# Substitutions in a minibinder against a DUF3768 protein

The target is a bacterial DUF3768 domain-containing protein.

Target sequence: MTAKDDARPQQIDPSAIARLNDRFRTTGVEGMLVATAGVIQLAQGALTAIVAEVRAFDAFTSDNDPYGEHDFGALAWRGTKLFWKIDCYDRNMRGASPDAADPSVTLRVLTVMLASEY

Starting binder sequence: MSIAEKFKELRPKAKEILKREGIELDEEVPYTFMKELHRILTIGSAIGLTDEEILEKAMKWLKENKEGMEKVLEEYRGR

Predicted starting complex, target first:
């Protein structure tokens, strides 16, 4: 009797992906953080404070996080709306990771940007 | 209207995009594309993008990522 009953052809666990994304976002390890030129200019030397806001983010809802992967958030910093997002690439950055739940094949990139830049 | 409801409205157009690119609907690439479309819809809705702008971003993403994803999946399956 076969008991494979998940929503996709492969065994992707959204909660495992969310844990890896959260670990990367909150600790800064095992990925790359990138800030756009607009964010760097907005920060005026206080980029560390913006990064701290991203690390502290916890306002995920079913509406803004429909897959439960914790890979996007919006925040306001000194009256300016910012987005952060995590993209999971294959380690050679040719395209999307073949398995975002497997760090050995995944390179995570967190991008902080002005909402107006999207 | 919720993001989930709006995604249901966009799904037929997304399937049309996949067919034009020669992608079968049951392949892993269609799943990854649909997830990314959902995320583009989420972000785009937060800044007032139209359905056309959202689908345009999704098509751009697909064109930029399809070949790389196919090569990556081929290598991954061969492990």
């Amino acid at each position: 009797m076969t008991a494979k009953d998940d929503a996709r052809p492969q065994q992707i666990d959204p909660s495992a992906i969310a844990r890896l994304n959260d670990r990367f976002r909150t600790t800064g390890v095992e990925g790359m953080l990138v800030a756009t030129a607009g964010v760097i200019q907005l920060a005026q030397g206080a980029l560390t404070a913006i990064v701290a806001e991203v690390r502290a983010f916890d306002a995920f809802t079913s509406d803004n996080d429909p897959y439960g992967e914790h890979d996007f958030g919006a925040l306001a910093w000194r009256g300016t709306k910012l987005f952060w997002k995590i993209d999971c690439y294959d380690r050679n950055m040719r395209g999307a990771s073949p398995d975002a739940a497997d760090p050995s094949v995944t390179l995570r990139v967190l991008t902080v940007m002005l909402a107006s830049e999207y | 209207m919720s993001i989930a409801e709006k995604f249901k409205e966009l799904r037929p157009k997304a399937k049309e995009i996949l067919k034009r690119e020669g992608i079968e609907l049951d392949e892993e690439v269609p799943y990854t594309f649909m997830k990314e479309l959902h995320r583009i819809l989420t972000i785009g809705s937060a800044i007032g993008l139209t359905d056309e702008e959202i689908l345009e971003k999704a098509m751009k993403w697909l064109k930029e990522n399809k070949e790389g994803m196919e090569k990556v999946l081929e290598e991954y399956r061969g492990r």

All structures and outcomes here are computed rather than measured, with each effect judged by comparing predicted interfaces.

## Variant 1

If the starting binder were changed from K to I at position 35, would it lose grip on the target?

Result: Yes, its predicted grip loosens greatly. On binder helix 2, K35 forms salt bridges with target E69 and D71 and rests against Y67. Isoleucine cannot pair with these acids, which probably explains why no reliable bound arrangement emerges. The starting design remains the parent sequence.

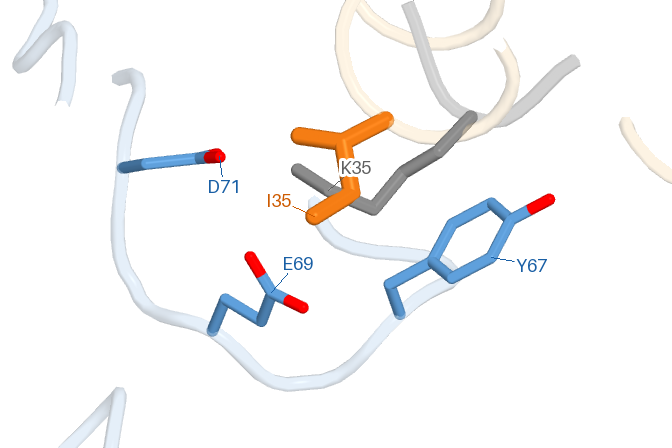
K (gray) to I (orange) at position 35, overlaid on the parent's pose, with target Y67, E69 and D71 in blue. Each close-up shows one of several predicted models, with close polar atoms joined by dashes; only those that persist from model to model count as bonds in the text.

## Variant 2

How do E to F at position 28, R to L at position 39 and N to M at position 65 rate together?

Result: Very harmful to predicted binding. Binder R39, on helix 2, pairs with target D71 and D87 and hydrogen-bonds to the backbones of D71 and I86. Leucine only lies against target F72 and K85. The lost polar bonds plausibly outweigh new packing by binder F28 and M65. The parent sequence stays.

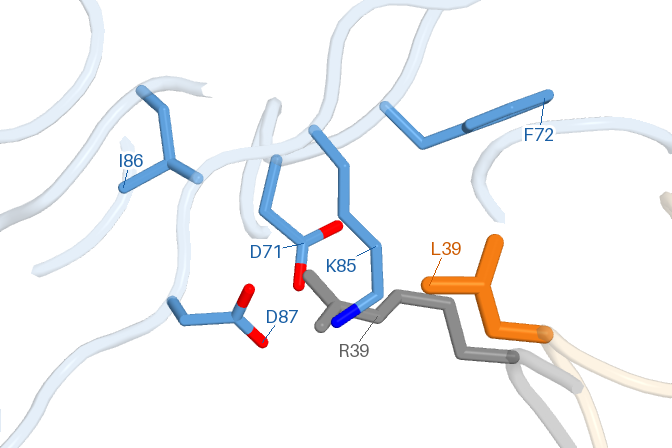
R to L at position 39, with target D71, F72, K85, I86 and D87.

## Variant 3

Is combining K to Y at position 35, K to I at position 57 and Y to R at position 76 favourable or unfavourable?

Result: Strongly unfavourable in the prediction. The binder cannot be placed reliably. Losing its K35 salt bridges may be enough, though helix 3 also gives up K57, which touches target Y118, and Y76, which meets target P98, D99 and V105. None is kept.

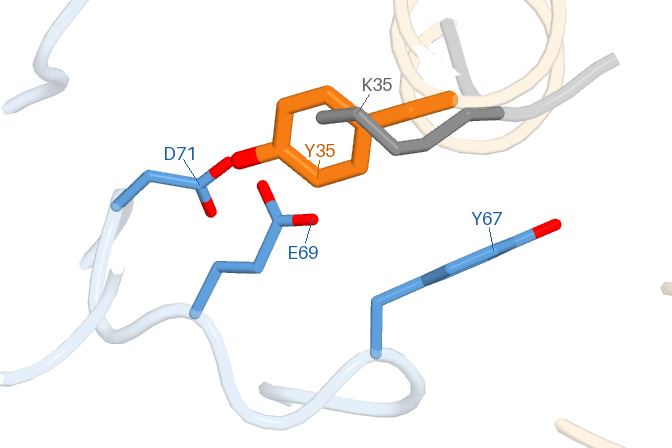
K to Y at position 35, overlaid on the parent's pose, with target Y67, E69 and D71.

## Variant 4

With E to M at position 28 and A to S at position 46, would the binder lose grip?

Result: No, its modelled grip tightens. On helix 2, binder E28 only grazes the target, whereas nonpolar methionine settles against target I12. Binder S46 adds a backbone hydrogen bond to target K81. Either could account for the gain, and both enter the parent sequence.

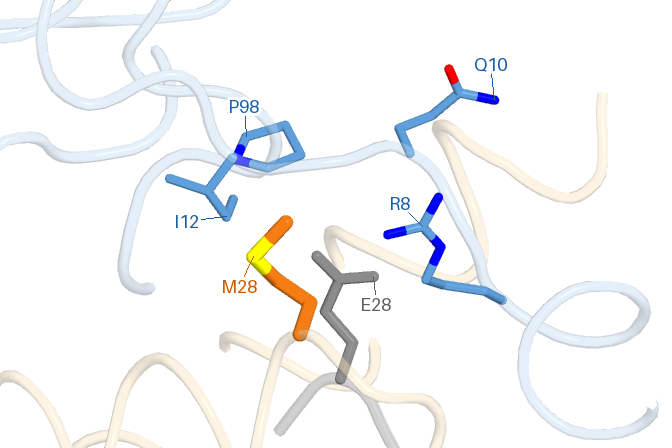
E to M at position 28, with target R8, Q10, I12 and P98.

## Variant 5

How do T to K at position 42 and Y to L at position 76 rate as a modification?

Result: Most likely very harmful, as computed. Binder K42 gains a hydrogen bond to the backbone of target N64, and binder L76 still touches target P98. Elsewhere, binder K35 loses its salt bridge to target D71, a possible cause that cannot be assigned to either substitution. Both are dropped.

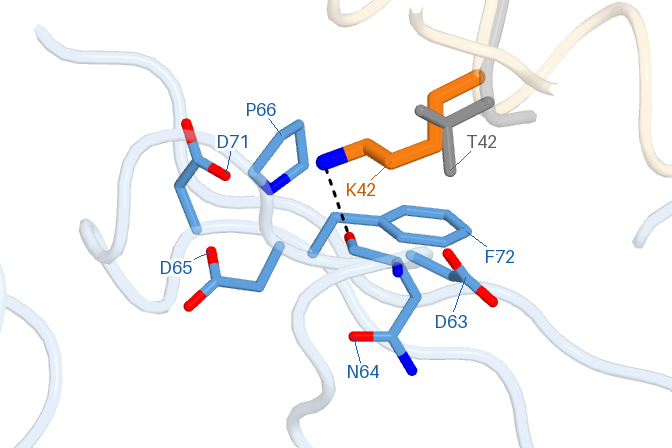
T to K at position 42, with target N64, D71 and F72.

## Variant 6

Is T to H at position 42 favourable or unfavourable for binding?

Result: Favourable, by prediction. On helix 2, histidine keeps threonine's packing against target N64 and F72 and hydrogen-bonds to the backbone of D63. Binder F7 and Y31 gain contacts with target Y67 and E69, respectively, while some others lapse, so the benefit need not come from histidine's new bond. H42 joins the parent sequence.

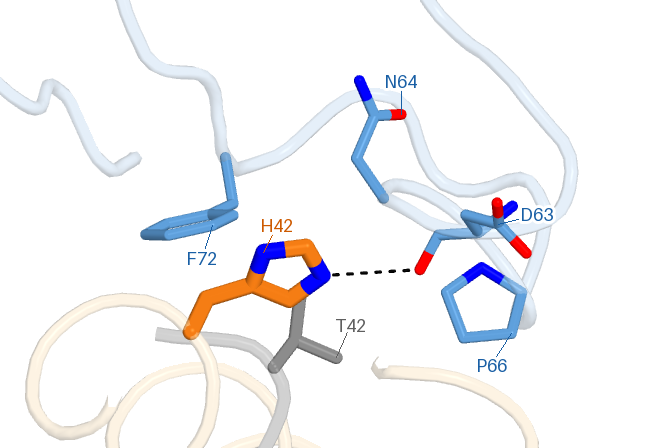
T to H at position 42, with target D63, N64, P66 and F72.

## Variant 7

Would K to R at position 15 cost the binder grip?

Result: No, its predicted grip stays about the same. On binder helix 1, lysine merely brushes target D5 and arginine finds no lasting partner, so little appears to be lost or gained. The parent sequence is unchanged.

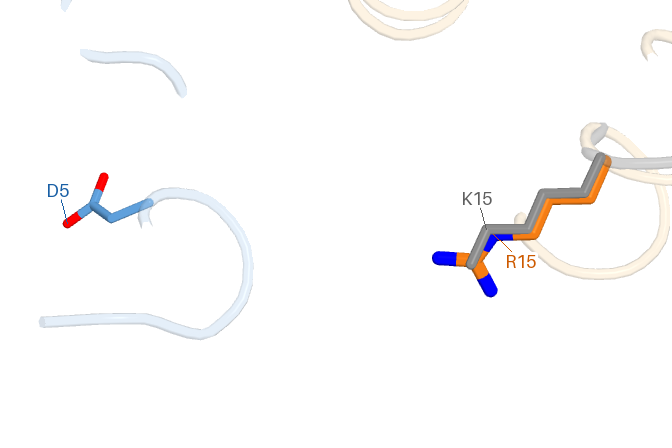
K to R at position 15, with target D5.

## Variant 8

How do K to R at position 15, P to L at position 30 and M to F at position 34 rate together?

Result: Beneficial, the prediction suggests. On binder helix 2, L30 meets target A7, and F34 covers target D6 and A7. On helix 1, binder R15 and R11 hydrogen-bond to the backbones of target K4 and D5, respectively. Holding this N-terminal stretch plausibly helps. Since R15 alone is neutral, the gain seems to need at least one of the hydrophobic substitutions. All three enter the parent sequence.

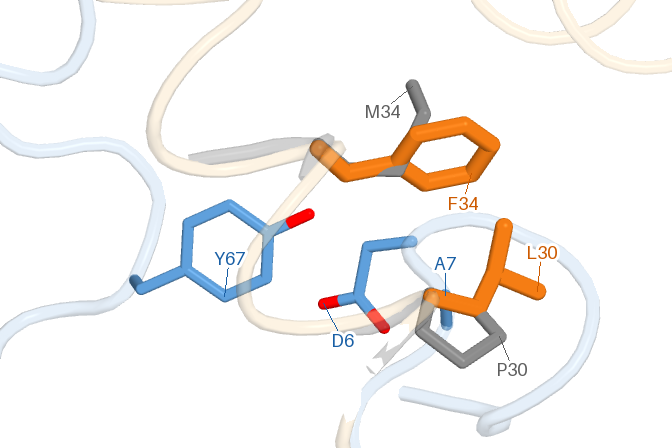
M to F at position 34 and P to L at position 30, with target D6, A7 and Y67.

## Variant 9

Is G in place of K at position 35 favourable or unfavourable?

Result: Predicted to be highly unfavourable. Glycine has no side chain to reach target Y67, E69 or D71 and may also destabilise helix 2. As with isoleucine, no dependable complex is modelled, pointing to the missing lysine as the shared problem. The parent sequence keeps K35.

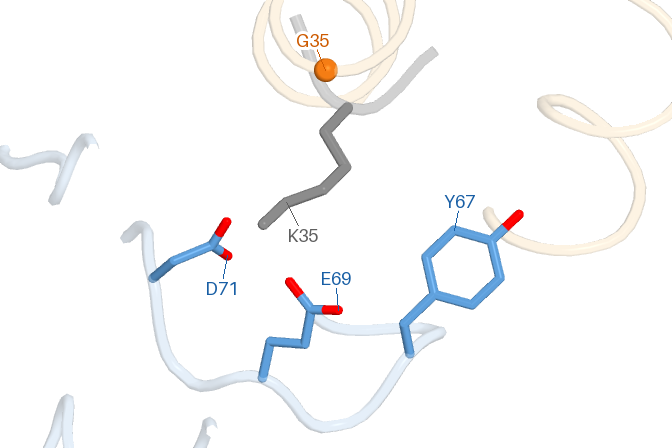
K to G at position 35, overlaid on the parent's pose, with target Y67, E69 and D71.

## Variant 10

Would A to T at position 4, E to D at position 27 and M to A at position 69 loosen the binder's grip?

Result: No, its computed grip is much the same. Binder T4 hydrogen-bonds to target D63, while the shorter D27 and A69 largely withdraw from target P9 and A96. Those packing contacts seem dispensable, although gains elsewhere may compensate. The parent sequence stands.

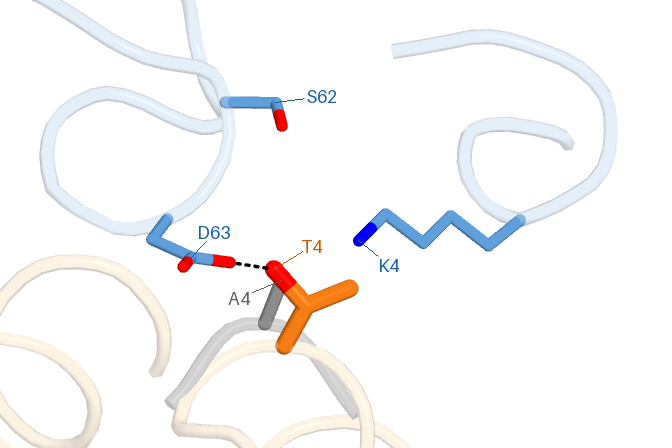
A to T at position 4, with target K4, S62 and D63.

## Variant 11

How do H to L at position 42 and E to Y at position 75 rate as a pair?

Result: Most likely neutral, as modelled. Binder L42 retains contact with target N64 and F72 and reaches F83, suggesting that nonpolar packing also serves here. On helix 3, binder Y75 forfeits the salt bridge to target R94, with no evident net cost. Neither is carried forward.

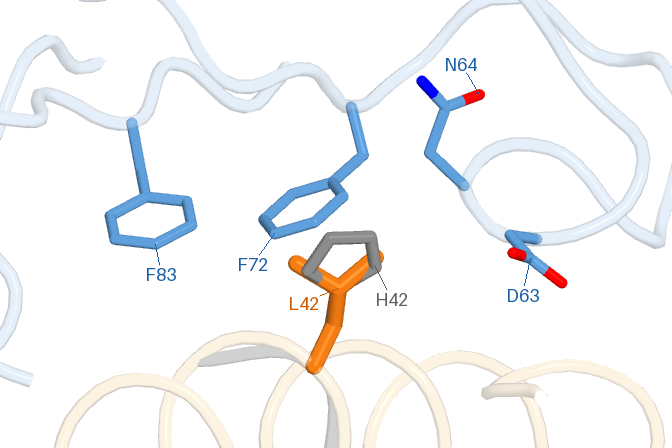
H to L at position 42, with target D63, N64, F72 and F83.

## Variant 12

Is A to R at position 4 favourable or unfavourable?

Result: Neither; the prediction looks neutral. On binder helix 1, both residues lie against target S62 and D63 and bond to D63 through their own backbone. Arginine adds a hydrogen bond to target S62, perhaps offset by the cost of ordering a long side chain. The parent sequence keeps A4.

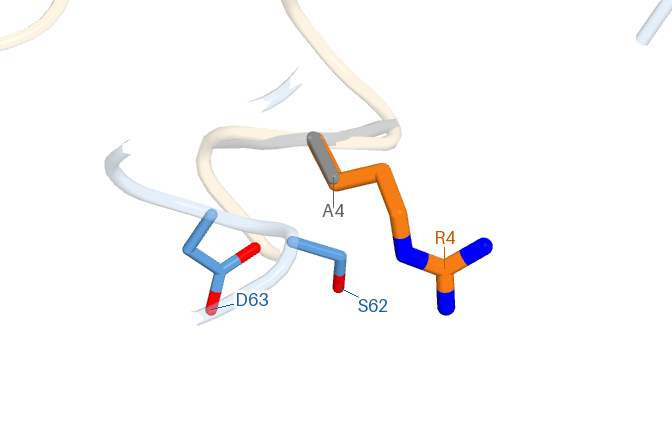
A to R at position 4, with target S62 and D63.

## Variant 13

With R to N at position 11 and Y to I at position 76, would the binder lose grip?

Result: Yes, its grip is expected to loosen sharply. Binder N11 loses arginine's salt bridge and hydrogen bond to target D5. Binder I76 touches target V105 but no longer spans to P98 as the tyrosine ring does. Either loss could matter, though variant 5 also replaces Y76 and fares badly. Both are discarded.

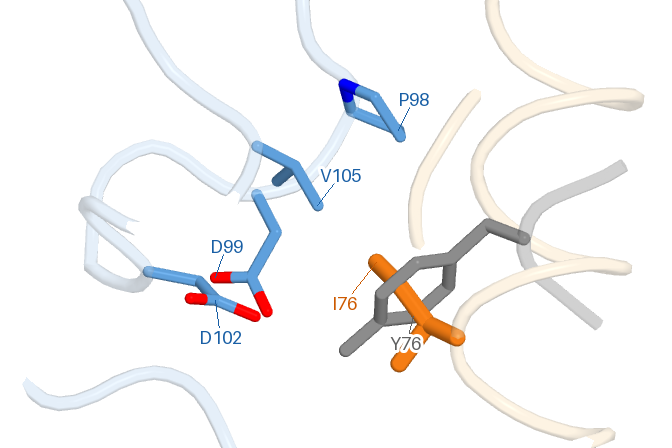
Y to I at position 76, with target P98, D99, D102 and V105.

## Variant 14

How do E to M at position 36, R to V at position 39 and Y to M at position 76 rate together?

Result: Harmful to modelled binding. Binder M36 removes a negative charge close to target D87, but binder V39 cannot form arginine's salt bridges or hydrogen bonds, and M76 loses target V105. Valine preserves packing with target F72, K85 and Y118, hinting that packing alone is insufficient here. The parent sequence stays.

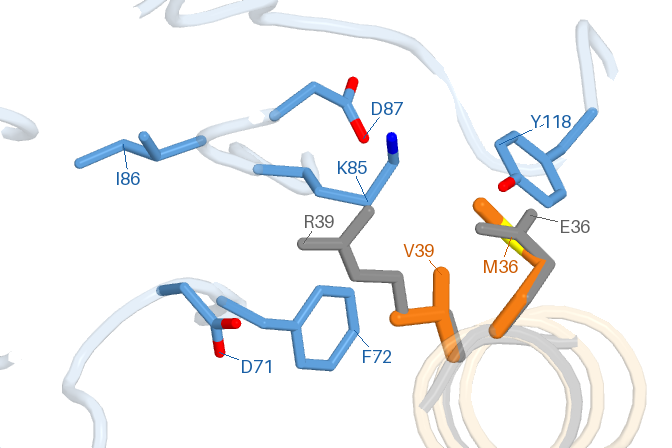
R to V at position 39 and E to M at position 36, with target D71, K85, D87 and Y118.

## Variant 15

Is combining R to I at position 11, H to V at position 42 and S to K at position 45 favourable or unfavourable?

Result: Neither; predicted binding hardly moves. Binder V42 still meets target F72, and binder K45 has no consistent partner. Binder I11 gives up the bonds to target D5 without a net penalty, making the loss of Y76 the likelier problem in variant 13. None is retained.

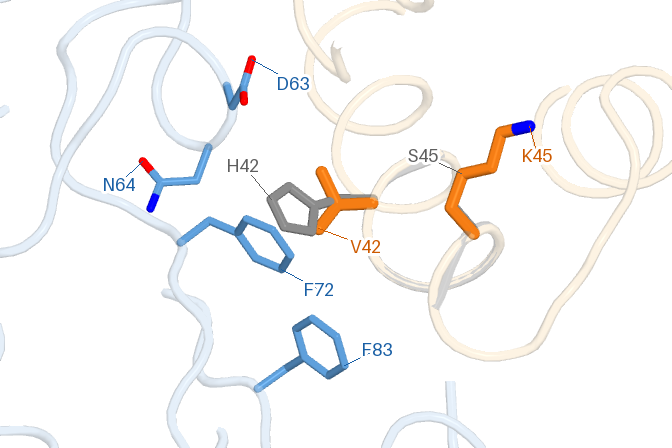
H to V at position 42 and S to K at position 45, with target N64, F72 and F83.

## Variant 16

Would T to W at position 32 and H to Y at position 38 weaken the binder's grip?

Result: No, its modelled grip holds about steady. On helix 2, binder W32 reaches target A96 and P98, while Y38 keeps histidine's contacts and adds a hydrogen bond to the backbone of target N64. Packing lost at binder I3, H42 and L73 may cancel these gains. The parent sequence is unchanged.

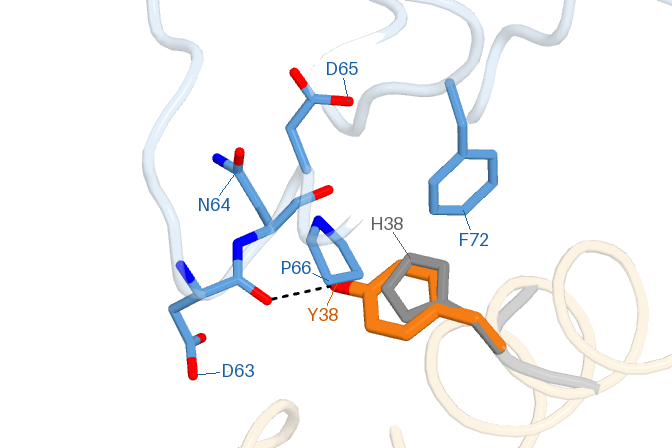
H to Y at position 38, with target D63, N64, P66 and F72.

## Variant 17

How do R to H at position 11, K to F at position 35 and V to L at position 72 rate together?

Result: Severely harmful, by prediction. No trustworthy bound structure is available to inspect. Phenylalanine cannot form salt bridges with target E69 and D71, so losing binder K35 is the leading suspect, though the other substitutions may contribute. All are set aside.

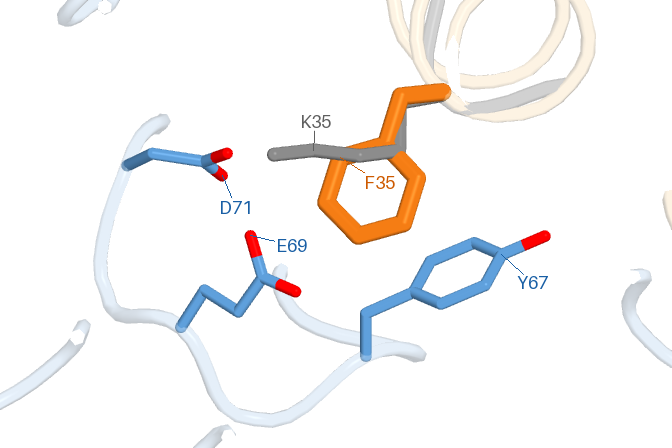
K to F at position 35, overlaid on the parent's pose, with target Y67, E69 and D71.

## Variant 18

Is pairing R to K at position 11 with M to F at position 69 favourable or unfavourable?

Result: Neither; the computed effect looks neutral. Binder K11 keeps the hydrogen bond to the backbone of target D5, and binder R15 takes over the salt bridge. On helix 3, F69 rests on target A96 as methionine does. Similar chemistry apparently does similar work, and the parent sequence stands.

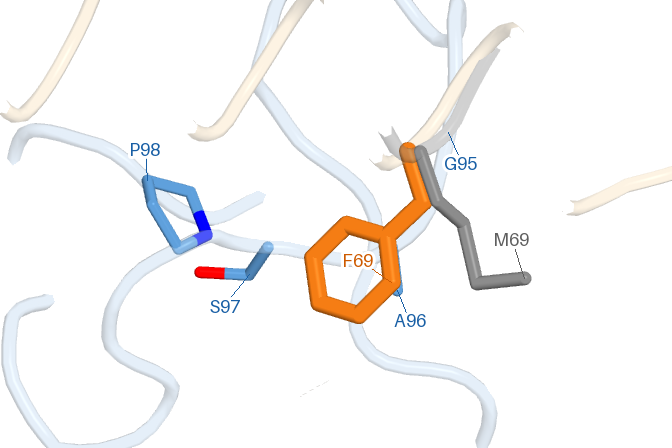
M to F at position 69, with target G95, A96, S97 and P98.

## Variant 19

With K to G at position 35 and R to H at position 39, would the binder lose grip?

Result: Yes, its predicted grip loosens drastically. The binder finds no credible placement. Glycine and the short, mostly uncharged histidine probably leave target E69, D71 and D87 without their positive partners. Since G35 alone is very damaging, the share due to H39 is unknown. Neither is kept.

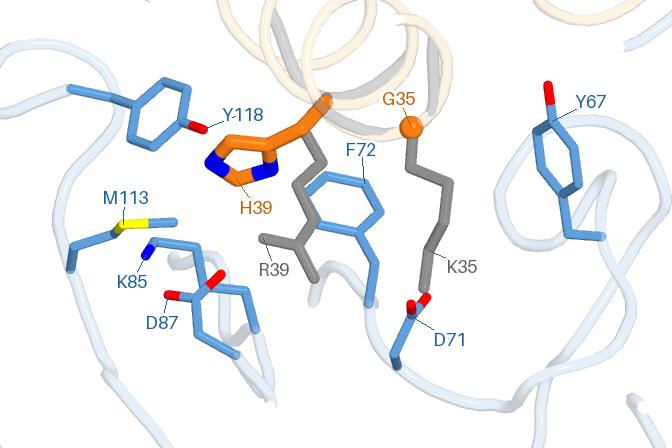
R to H at position 39 and K to G at position 35, overlaid on the parent's pose, with target Y67, D71, F72 and D87.

## What the predictions favour

The best design overall is variant 8, which includes the substitutions of variants 4 and 6. It ranks far above the start, and its interface is predicted with confidence.

Final binder sequence: MSIAEKFKELRPKAREILKREGIELDEMVLYTFFKELHRILHIGSSIGLTDEEILEKAMKWLKENKEGMEKVLEEYRGR

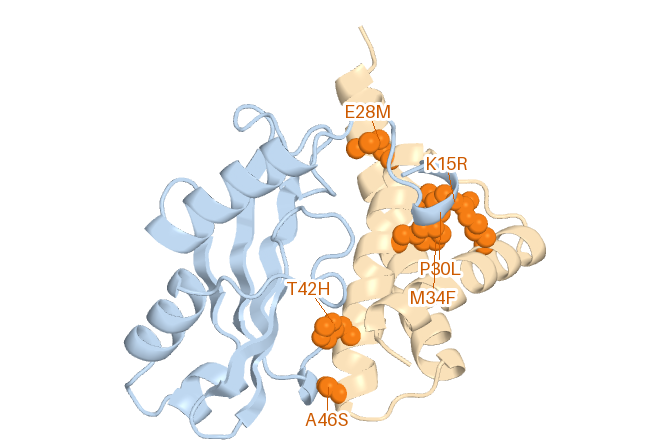
The final complex, with the target pale blue, the binder pale orange and side chains that differ from the start as orange spheres.

Above all, the predictions favour long, positively charged side chains on binder helix 2: K35 facing target E69 and D71, and R39 facing target D71 and D87. Single substitutions support the role of K35, while the case for R39 rests on combinations. So does the case for binder Y76, whose ring spans target P98 and V105, although every variant replacing it fares worse.

Around this core, binder position 42 does better with histidine than threonine beside target F72, and accepts leucine or valine in the combinations tried. Hydrophobic binder residues at 28, 30 and 34, facing the target's N-terminal stretch around A7 and I12, feature in the improved variants, without individual proof of benefit. Binder positions 4, 11 and 69 tolerate varied side chains.

The predictions argue against trading binder K35 or R39 for uncharged residues, replacing the ring of Y76, or assuming that an extra peripheral contact will strengthen binding.